The target is the transcriptional regulator MraZ from Chloroflexota.

Target sequence: MFLGEYTHALDLKGRLTIPARFRSELEAGLVVTRGAEPCLVIYPQEEWVALARRAAQMPTASRTARSYTRRLFGGAHEATLDKMGRILVPSFLRDYAGITDEAVVVGLNTYIEVWNPERWRQSLEEDSENLEAILADVARMGV

Starting minibinder: GTGELINLIVEYNRTGEIEVLREIVKWVRRNRVTKETAERVLREASPRVSQETMSIMVRLFIIVV

The two are predicted to dock like this:
């Protein structure tokens, strides 16, 4: 289980430090690929295999399914943690996500998302706007 | 206690209703749920809910906690 939000630097070679709390579940290997949003996703190897099985069951005639499969598998990069708990993020993935010198690493239970910090802030603002009635109600109550 | 919050998350998983999200936000704010408490609640709720519900709850708690 991955939970928490961390900001970490990338080194000059594009190595991202993985939060220490996430490393034990990634020791068997991981896959980094493009997210549906303008971010990266990290799957533990076991979760990647399960995801690949589910994707293989999708209708090949669906344009949505083909676009999803192309994004997910076309950009997939297998990696392992180094002794310092870092992974190399290939430049084409960094370019896709707009990641340069730092990233927000977010645990989403079964997978991790890796974001450009400004894009992450904007994503949270959009989520807040989609909850407008709820958040406005709570704000009026002073809580 | 936190059992009430877990029950609301499980109810949201079953119904998908925005009214249940409203009750979750109200509960979190009224009880001044800490980041640590939110993480414990999510770990306990995880085996009872879908990954979609978990992703929604994680993002919600980042916003409101």
């Amino acid at each position: 289980m991955f939970l928490g939000e961390y900001t970490h630097a990338l080194d000059l070679k594009g190595r991202l430090t993985i939060p220490a709390r996430f490393r034990s579940e990634l020791e068997a290997g991981l896959v980094v690929t493009r997210g549906a949003e303008p971010c990266l996703v990290i799957y533990p190897q076991e979760e990647w295999v399960a995801l690949a099985r589910r994707a293989a069951q999708m209708p090949t005639a669906s344009r949505t399914a083909r676009s999803y499969t192309r994004r997910l598998f076309g950009g997939a990069h297998e990696a392992t943690l180094d002794k310092m708990g870092r992974i190399l993020v290939p430049s084409f993935l960094r370019d896709y996500a707009g990641i340069t010198d730092e990233a927000v690493v977010v645990g989403l239970n079964t997978y991790i998302e890796v974001w450009n910090p400004e894009r992450w802030r904007q994503s949270l603002e959009e989520d807040s706007e989609n909850l407008e009635a709820i958040l406005a109600d709570v704000a009026r109550m002073g809580v | 206690g936190t059992g009430e919050l877990i029950n609301l998350i499980v109810e949201y998983n079953r119904t998908g209703e925005i009214e249940v999200l409203r009750e979750i936000v109200k509960w979190v704010r009224r009880n001044r749920v800490t980041k640590e408490t939110a993480e414990r609640v999510l770990r306990e709720a995880s085996p009872r809910v879908s990954q979609e519900t978990m992703s929604i709850m994680v993002r919600l708690f980042i916003i409101v906690v």

All structures and binding effects described here are computed, and none has been measured.

The first trial makes the mutation Val58→Thr in binder helix 4, where valine rests against target Leu108. Predicted affinity falls sharply, and the starting design remains the incumbent, the best so far. No reliable bound arrangement emerges, so a cost for placing a hydroxyl beside leucine is only a tentative explanation.

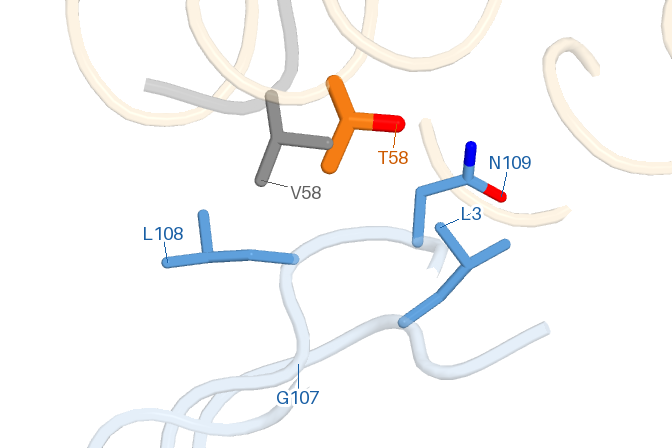
Val58→Thr near target Leu3, Leu108 and Asn109, with the old side chain gray, the new one orange and target residues blue. Throughout, dashed lines are the polar contacts of just the one model drawn; the text goes by what most predictions agree on, which may be fewer bonds.

The second trial combines Lys26→Glu, Gln51→Asn and Met57→Phe. Lys26 grazes target Val138 and Met141, Met57 has no steady partner, and Gln51 hydrogen-bonds to target Asn109, Thr110 and the Leu108 backbone. Predicted binding is improved, and all three mutations are kept. The binder shifts: Asn51 concentrates its hydrogen bonds on target Asn109, and Ile18 moves from target Ile134 to Leu135, Ala136 and Ala139. Glu26 and Phe57 make no steady contact, so the shorter amide may be responsible, but its effect is not isolated.

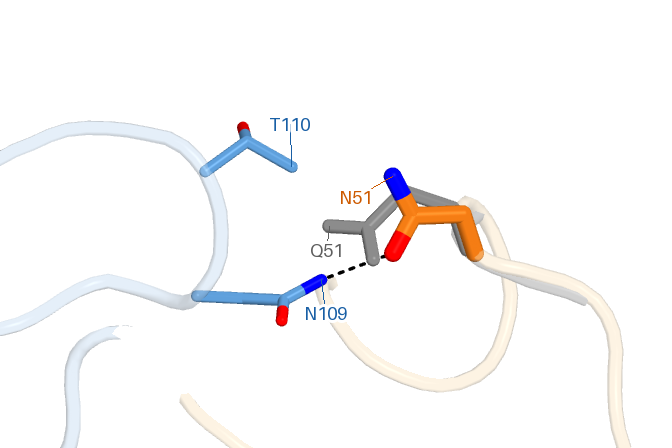
Gln51→Asn beside target Asn109 and Thr110, with the old binder laid onto the new pose.

Next come Gly16→Leu, Arg29→Gln and Ile62→Pro. The first two positions only brush target Ala139 and Leu131, respectively, whereas Ile62 lies against target Trp120. The variant is expected to be a much weaker binder. Leu16 and Gln29 remain peripheral, and Pro62 hardly reaches the tryptophan. Proline probably both removes nonpolar surface and disturbs helix 4.

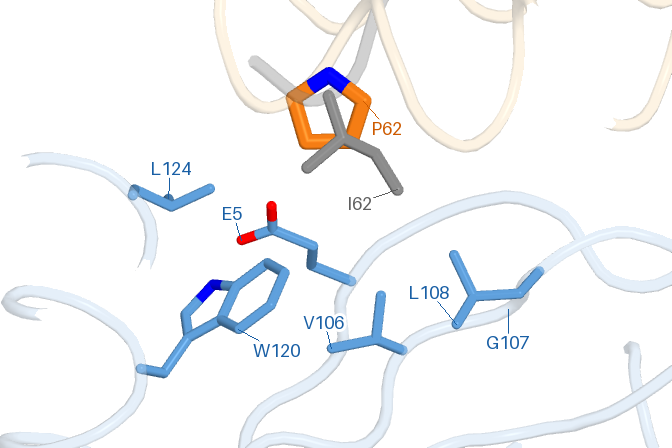
Ile62→Pro near target Glu5, Trp120 and Leu124.

Asn51→Asp and Ile56→Leu alter two helix 4 residues, one hydrogen-bonded to target Asn109 and the other touching target Val138. Predicted binding is reduced. Leu56 keeps its partner, while Asp51 retains only the backbone hydrogen bond. A carboxylate cannot donate a hydrogen bond as an amide can, which may explain the loss.

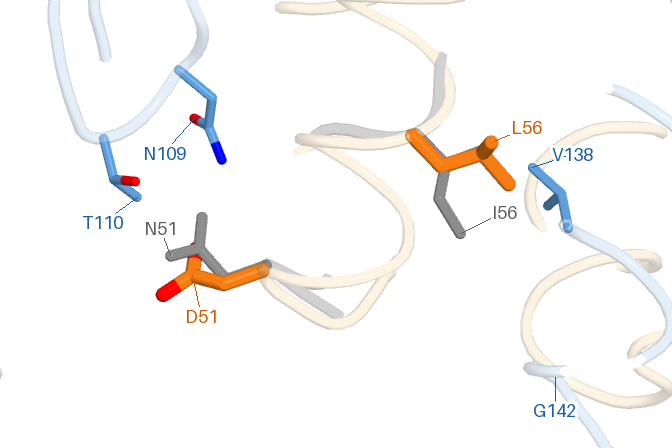
Asn51→Asp and Ile56→Leu with target Asn109, Thr110 and Val138.

The fifth trial introduces Arg22→Ile, Val25→Tyr and Glu39→Phe. Arg22 and Glu39 form salt bridges with target Glu132 and Arg21, respectively, and Val25 meets target Leu135. The combination is predicted to destabilize the complex severely. The binder cannot be placed with confidence; removing two charge pairs and enlarging a small interface residue could each contribute.

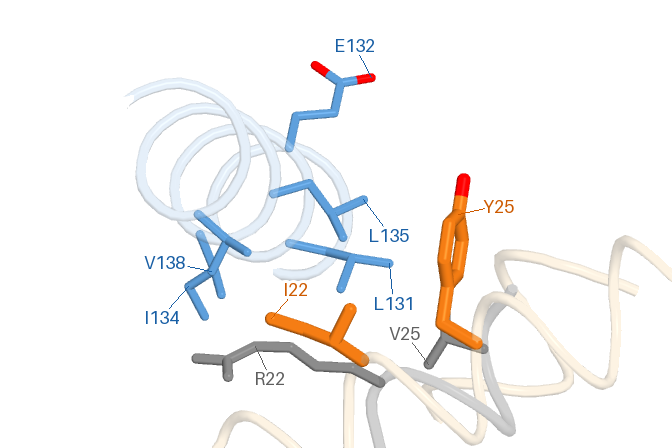
Arg22→Ile and Val25→Tyr near target Leu131, Glu132 and Leu135.

Tyr12→Phe removes the hydroxyl from a helix 1 ring that skims target Val138, Ala139 and Gly142. Predicted affinity rises, and this design becomes the incumbent. Phe12 settles against target Ala139 and Val143, suggesting that a wholly nonpolar ring better suits this hydrophobic end of the target chain.

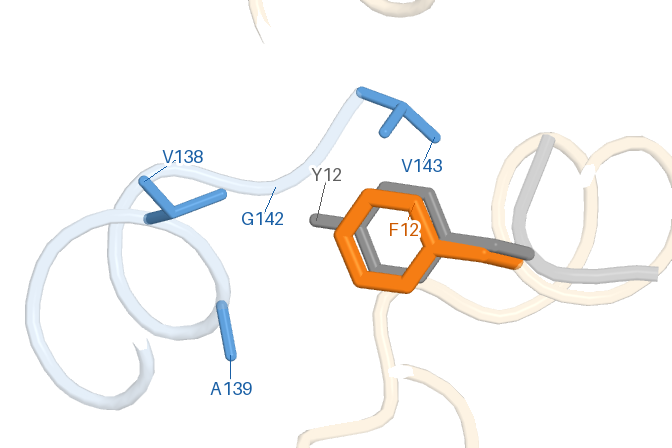
Tyr12→Phe among target Val138, Ala139, Gly142 and Val143.

The seventh trial pairs Leu42→Phe in helix 3 with Ser55→Asn in helix 4. Leu42 contacts target Leu3, and Ser55 hydrogen-bonds to target Asn109. The result is expected to be a stronger binder, and both mutations are carried forward. Phe42 covers target Met1 as well as Leu3, while Asn55 hydrogen-bonds to and lies against both Asn109 and Thr110. Binder Arg59 also gains a salt bridge to target Glu37 and loses one to Asp127. Either larger side chain could help by reaching more of the target.

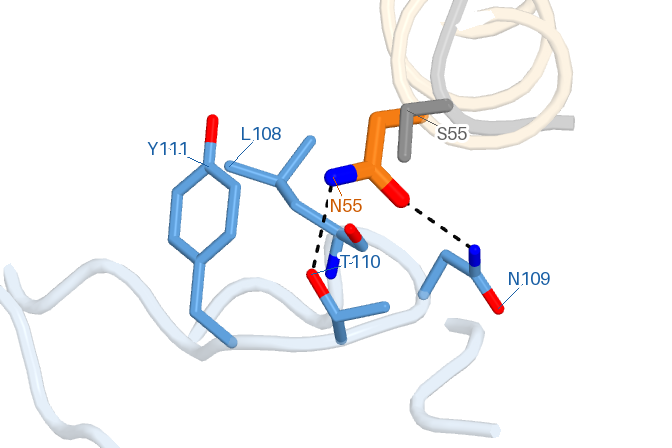
Ser55→Asn beside target Leu108, Asn109, Thr110 and Tyr111.

Lys35→Leu, Asn51→Ala and Thr53→Met follow. Lys35 and Thr53 make glancing contact with target Glu5 and Val143, while Asn51 hydrogen-bonds to target Asn109 and leans on Thr110. Predicted affinity falls. Leu35 now meets target Leu3 and Gly4, and Met53 meets target Gly142, but Ala51 scarcely reaches the loop. The added packing apparently fails to repay the loss of the amide.

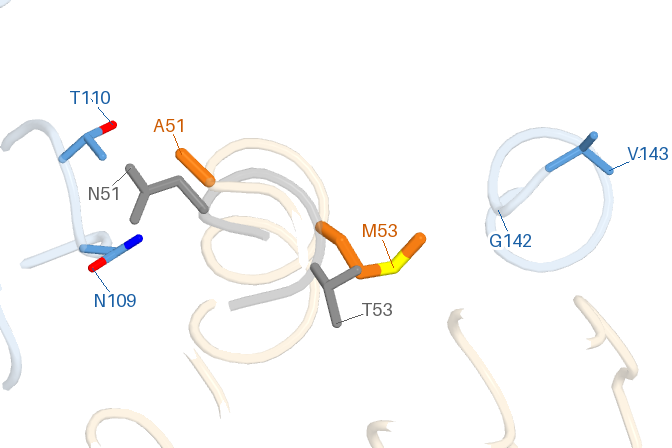
Asn51→Ala and Thr53→Met with target Asn109, Thr110, Gly142 and Val143.

Asn55→Ser, made alone, restores the original residue where asparagine engages target Asn109 and Thr110. Predicted binding is greatly reduced. Serine bonds only to Asn109, and binder Asn51 exchanges its side-chain hydrogen bond to that residue for a backbone one. This isolates the value of Asn55 in the incumbent, whose amide probably spans the loop as a short hydroxyl cannot.

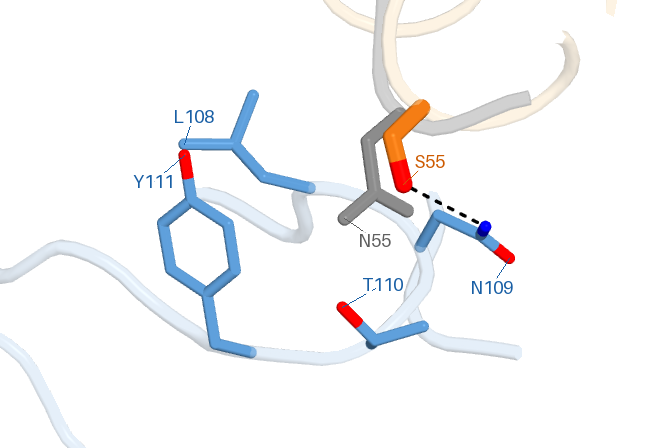
Asn55→Ser beside target Asn109, Thr110 and Tyr111.

The tenth trial brings together Asn13→Gln, Met54→Ile and Val58→Thr. Asn13 just reaches target Val143, Met54 contacts target Met1 and Asn109, and Val58 sits against target Leu3 and Leu108. Predicted binding is essentially unchanged, and the incumbent stays. Gln13 gains a firmer contact with Val143, while Ile54 keeps only Asn109 and Thr58 only Leu108. The heavy penalty for threonine in the first trial thus depends on context; the remodelled interface or the accompanying mutations may absorb it.

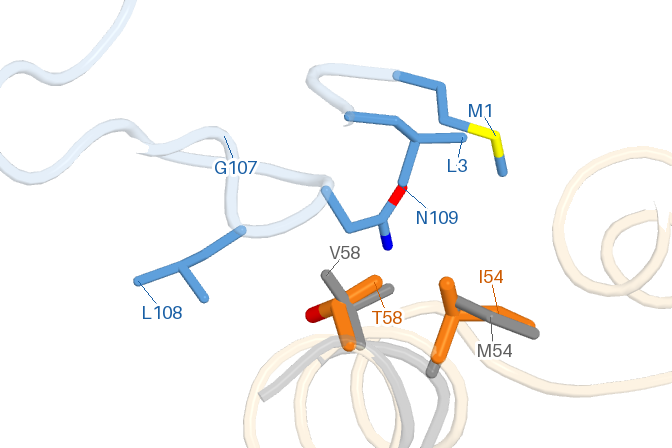
Val58→Thr and Met54→Ile near target Met1, Leu3, Leu108 and Asn109.

Phe12→His and Leu60→Ile change the ring lying on target Val138, Ala139 and Val143 and the leucine adjoining target Leu135. The pair is predicted to destabilize the complex. Ile60 preserves its contact, but His12 merely brushes Val138. As with tyrosine, a more polar ring seems less suited to this patch.

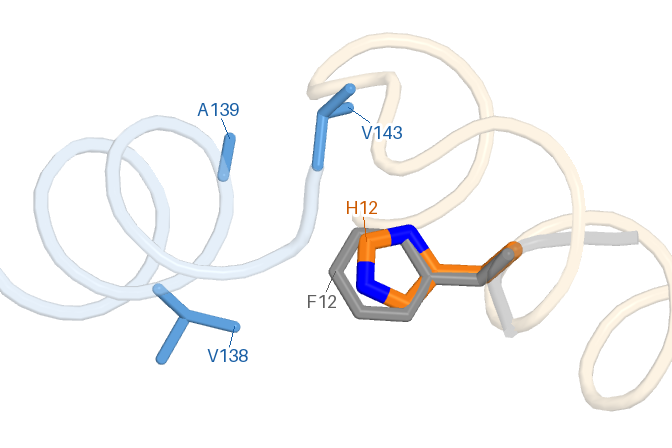
Phe12→His with target Val138, Ala139 and Val143.

Glu17→Asp shortens a binder loop residue that has only a marginal contact with target Ala139. Predicted affinity falls steeply. Asp17 has no steady partner, and nearby packing rearranges: binder Phe12 loses target Val138, and binder Ile18 loses target Leu135 and Ala139. The residue's own contacts do not explain so large an effect, although an altered loop might reposition helix 2.

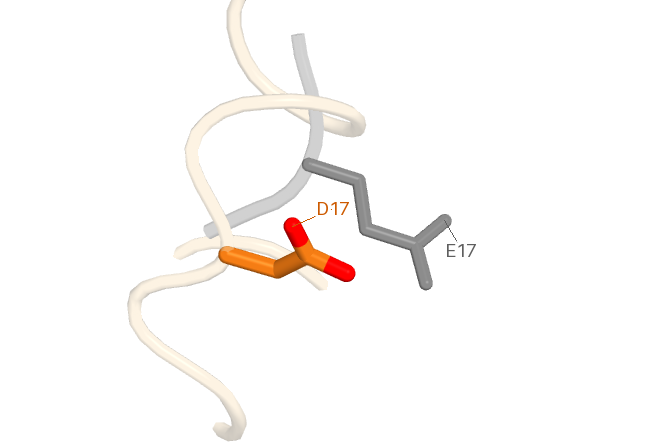
Glu17→Asp, with no target residue close enough to be drawn.

In the thirteenth trial, helix 4 receives Asn51→His, Leu60→Asp and Ile63→Arg. On the target, Asn51 engages Asn109 and Thr110, Leu60 touches Leu135, and Ile63 rests on Asp127 and Ser128. A far weaker binder is expected, and no dependable complex is obtained. Putting a carboxylate against leucine is a plausible cause, though the three effects cannot be separated.

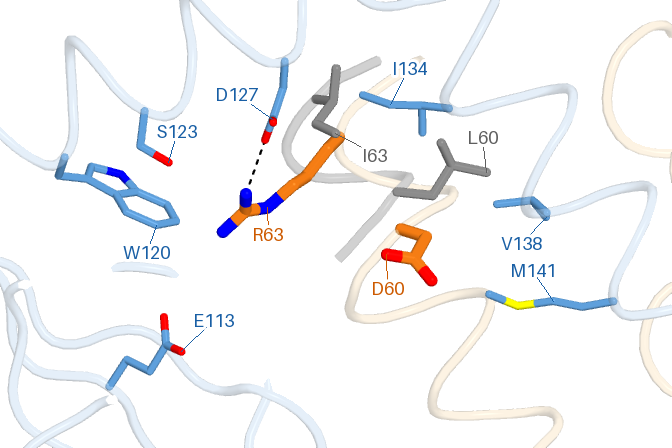
Ile63→Arg and Leu60→Asp near target Trp120, Asp127, Ile134 and Val138.

Phe42→Pro is then combined with Arg59→Phe. Phe42 covers target Met1 and Leu3, while Arg59 forms salt bridges with target Glu37 and Glu113, hydrogen-bonds to Tyr111 and lies along Leu108. Predicted binding is strongly reduced. Pro42 keeps both partners, but Phe59 retains only Leu108, and several binder contacts with the target's last helix disappear. Loss of the charged network is a likely cause, perhaps compounded by proline straining helix 3.

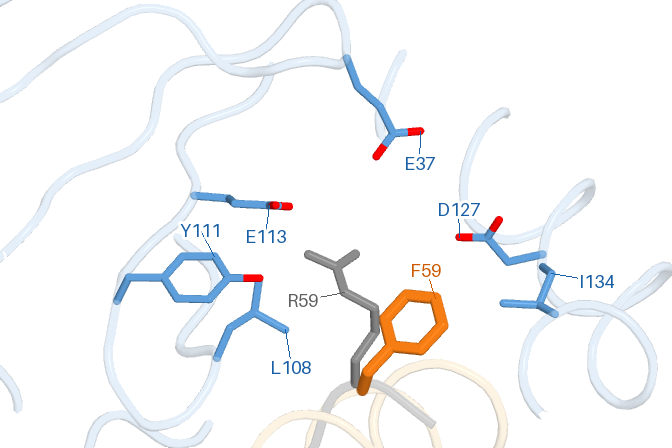
Arg59→Phe among target Glu37, Leu108, Tyr111 and Glu113.

The fifteenth trial applies Asn51→Glu, Arg59→Val and Ile63→Arg to residues that respectively meet the target's Asn109 loop, its Glu37 and Glu113, and its Asp127 and Ser128. Together they are predicted to destabilize the complex greatly, leaving the binder's placement uncertain. Valine cannot pair with the glutamates, and glutamate lacks the amide's hydrogen-bond donor, so two polar anchors may fail at once.

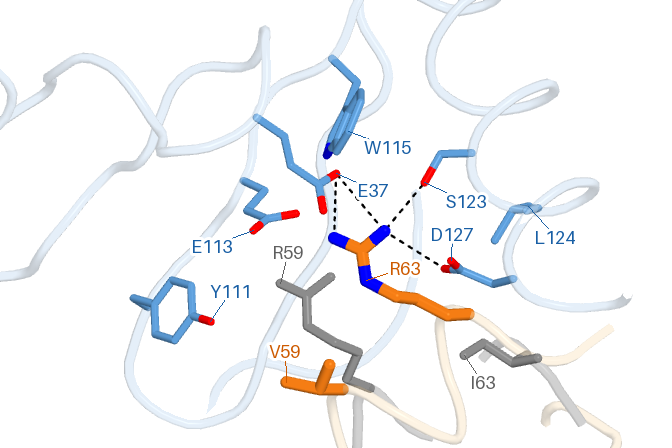
Ile63→Arg and Arg59→Val near target Glu37, Tyr111, Glu113 and Asp127.

Val25→Trp enlarges a helix 2 side chain that abuts target Leu135. Predicted affinity falls. Trp25 lies on target Leu131 instead, while binder Ile18 loses Leu135 and binder Arg22 loses its salt bridge to target Glu132. The indole appears too bulky to let its neighbours stay seated.

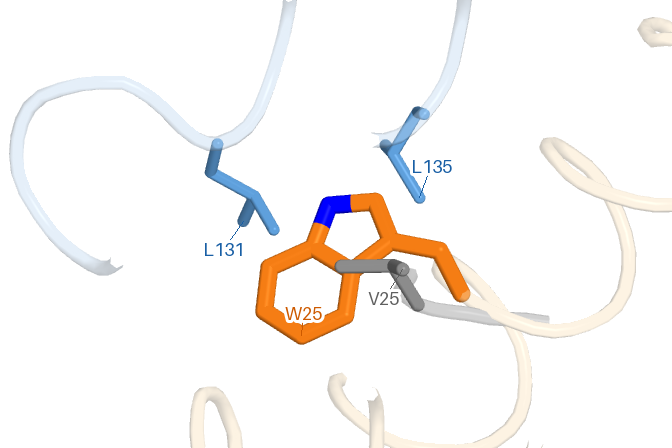
Val25→Trp beside target Leu131 and Leu135.

The next trial comprises Leu21→Ser, Arg59→Leu and Leu60→Tyr. Both original leucines contact target Leu135, Leu21 also meets target Val138, and Arg59 pairs with target Glu37 and Glu113. This design is expected to be a much weaker binder. Tyr60 reaches both Leu135 and Val138, but Ser21 only grazes Leu135 and Leu59 has no lasting contact. The lost salt bridges and helix 2 packing probably outweigh anything the tyrosine adds.

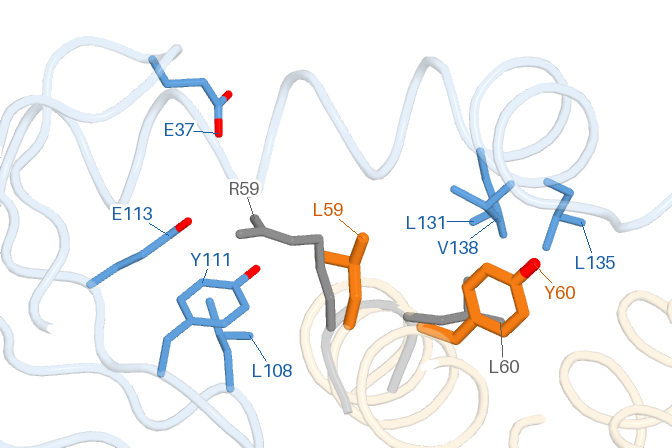
Arg59→Leu and Leu60→Tyr with target Glu37, Glu113, Leu135 and Val138.

Arg22→Asn and Ile63→Phe replace the salt-bridge partner of target Glu132 and the residue resting on target Asp127 and Ser128. Predicted affinity drops sharply, with no trustworthy bound structure to interpret. Asparagine lacks the charge and reach of arginine, and phenylalanine may crowd the target helix.

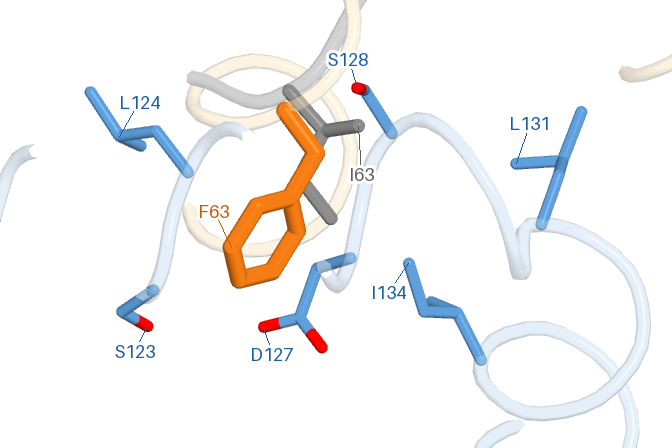
Ile63→Phe near target Leu124, Asp127, Ser128 and Leu131.

The nineteenth trial makes Phe12→Trp, Ile18→Asn and Phe42→Arg. Phe12 and Ile18 cover the target's nonpolar stretch from Leu135 to Val143, and Phe42 covers its Met1 and Leu3. Predicted binding is severely reduced. The binder shifts, leaving Trp12 without a steady partner, Asn18 against target Ile134 and Arg42 scarcely in reach of Met1. Polar residues at two hydrophobic sites may be responsible, along with the larger ring.

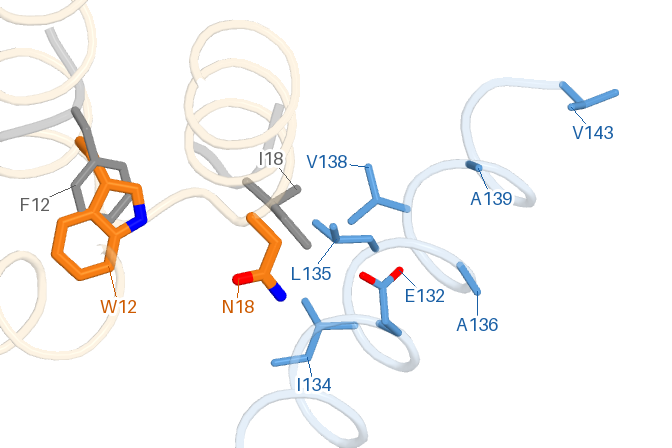
Ile18→Asn and Phe12→Trp near target Ile134, Leu135, Ala139 and Val143.

The best design overall is the incumbent from the seventh trial, carrying Tyr12→Phe, Lys26→Glu, Leu42→Phe, Gln51→Asn, Ser55→Asn and Met57→Phe. Its interface is modelled with confidence, and it is expected to be a far stronger binder than the starting design.

Final sequence: GTGELINLIVEFNRTGEIEVLREIVEWVRRNRVTKETAERVFREASPRVSNETMNIFVRLFIIVV

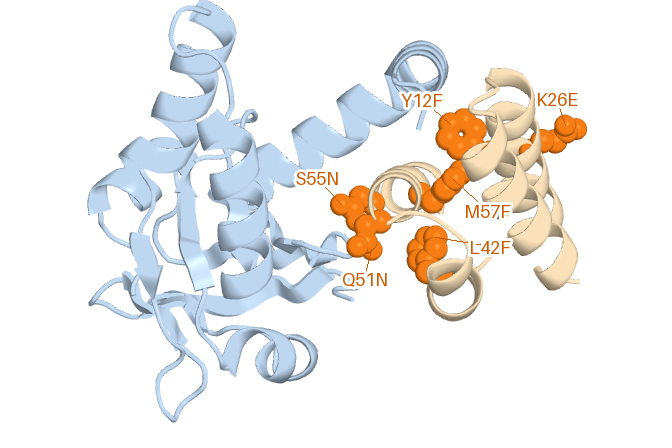
The final complex, with the target pale blue, the binder pale orange and the side chains that differ from the start as orange spheres.

Against this target, the predictions favor precise polar contacts from binder helix 4. Asn51 and Asn55 supply short, neutral amides to target Asn109 and Thr110, with the clearest evidence at position 55. Arg59 supplies a long, positive side chain to target Glu37 and Glu113; every variant lacking it has much lower predicted affinity, although each carries other mutations. The salt bridges from binder Arg22 and Glu39 to target Glu132 and Arg21 also appear worth keeping, with the same reservation.

Around these, the predictions favor nonpolar side chains of fitting size. Binder Phe12, Ile18, Leu21, a small Val25, Ile56 and Leu60 cover the target from Leu135 to Val143. Binder Phe42 and Val58 cover target Met1, Leu3 and Leu108, while binder Ile62 and Ile63 meet the target helix from Trp120 to Ser128. The predictions generally disfavor polar or oversized replacements at these sites, proline within the helices, and shortening binder Glu17 to aspartate, even though that loop residue makes almost no contact.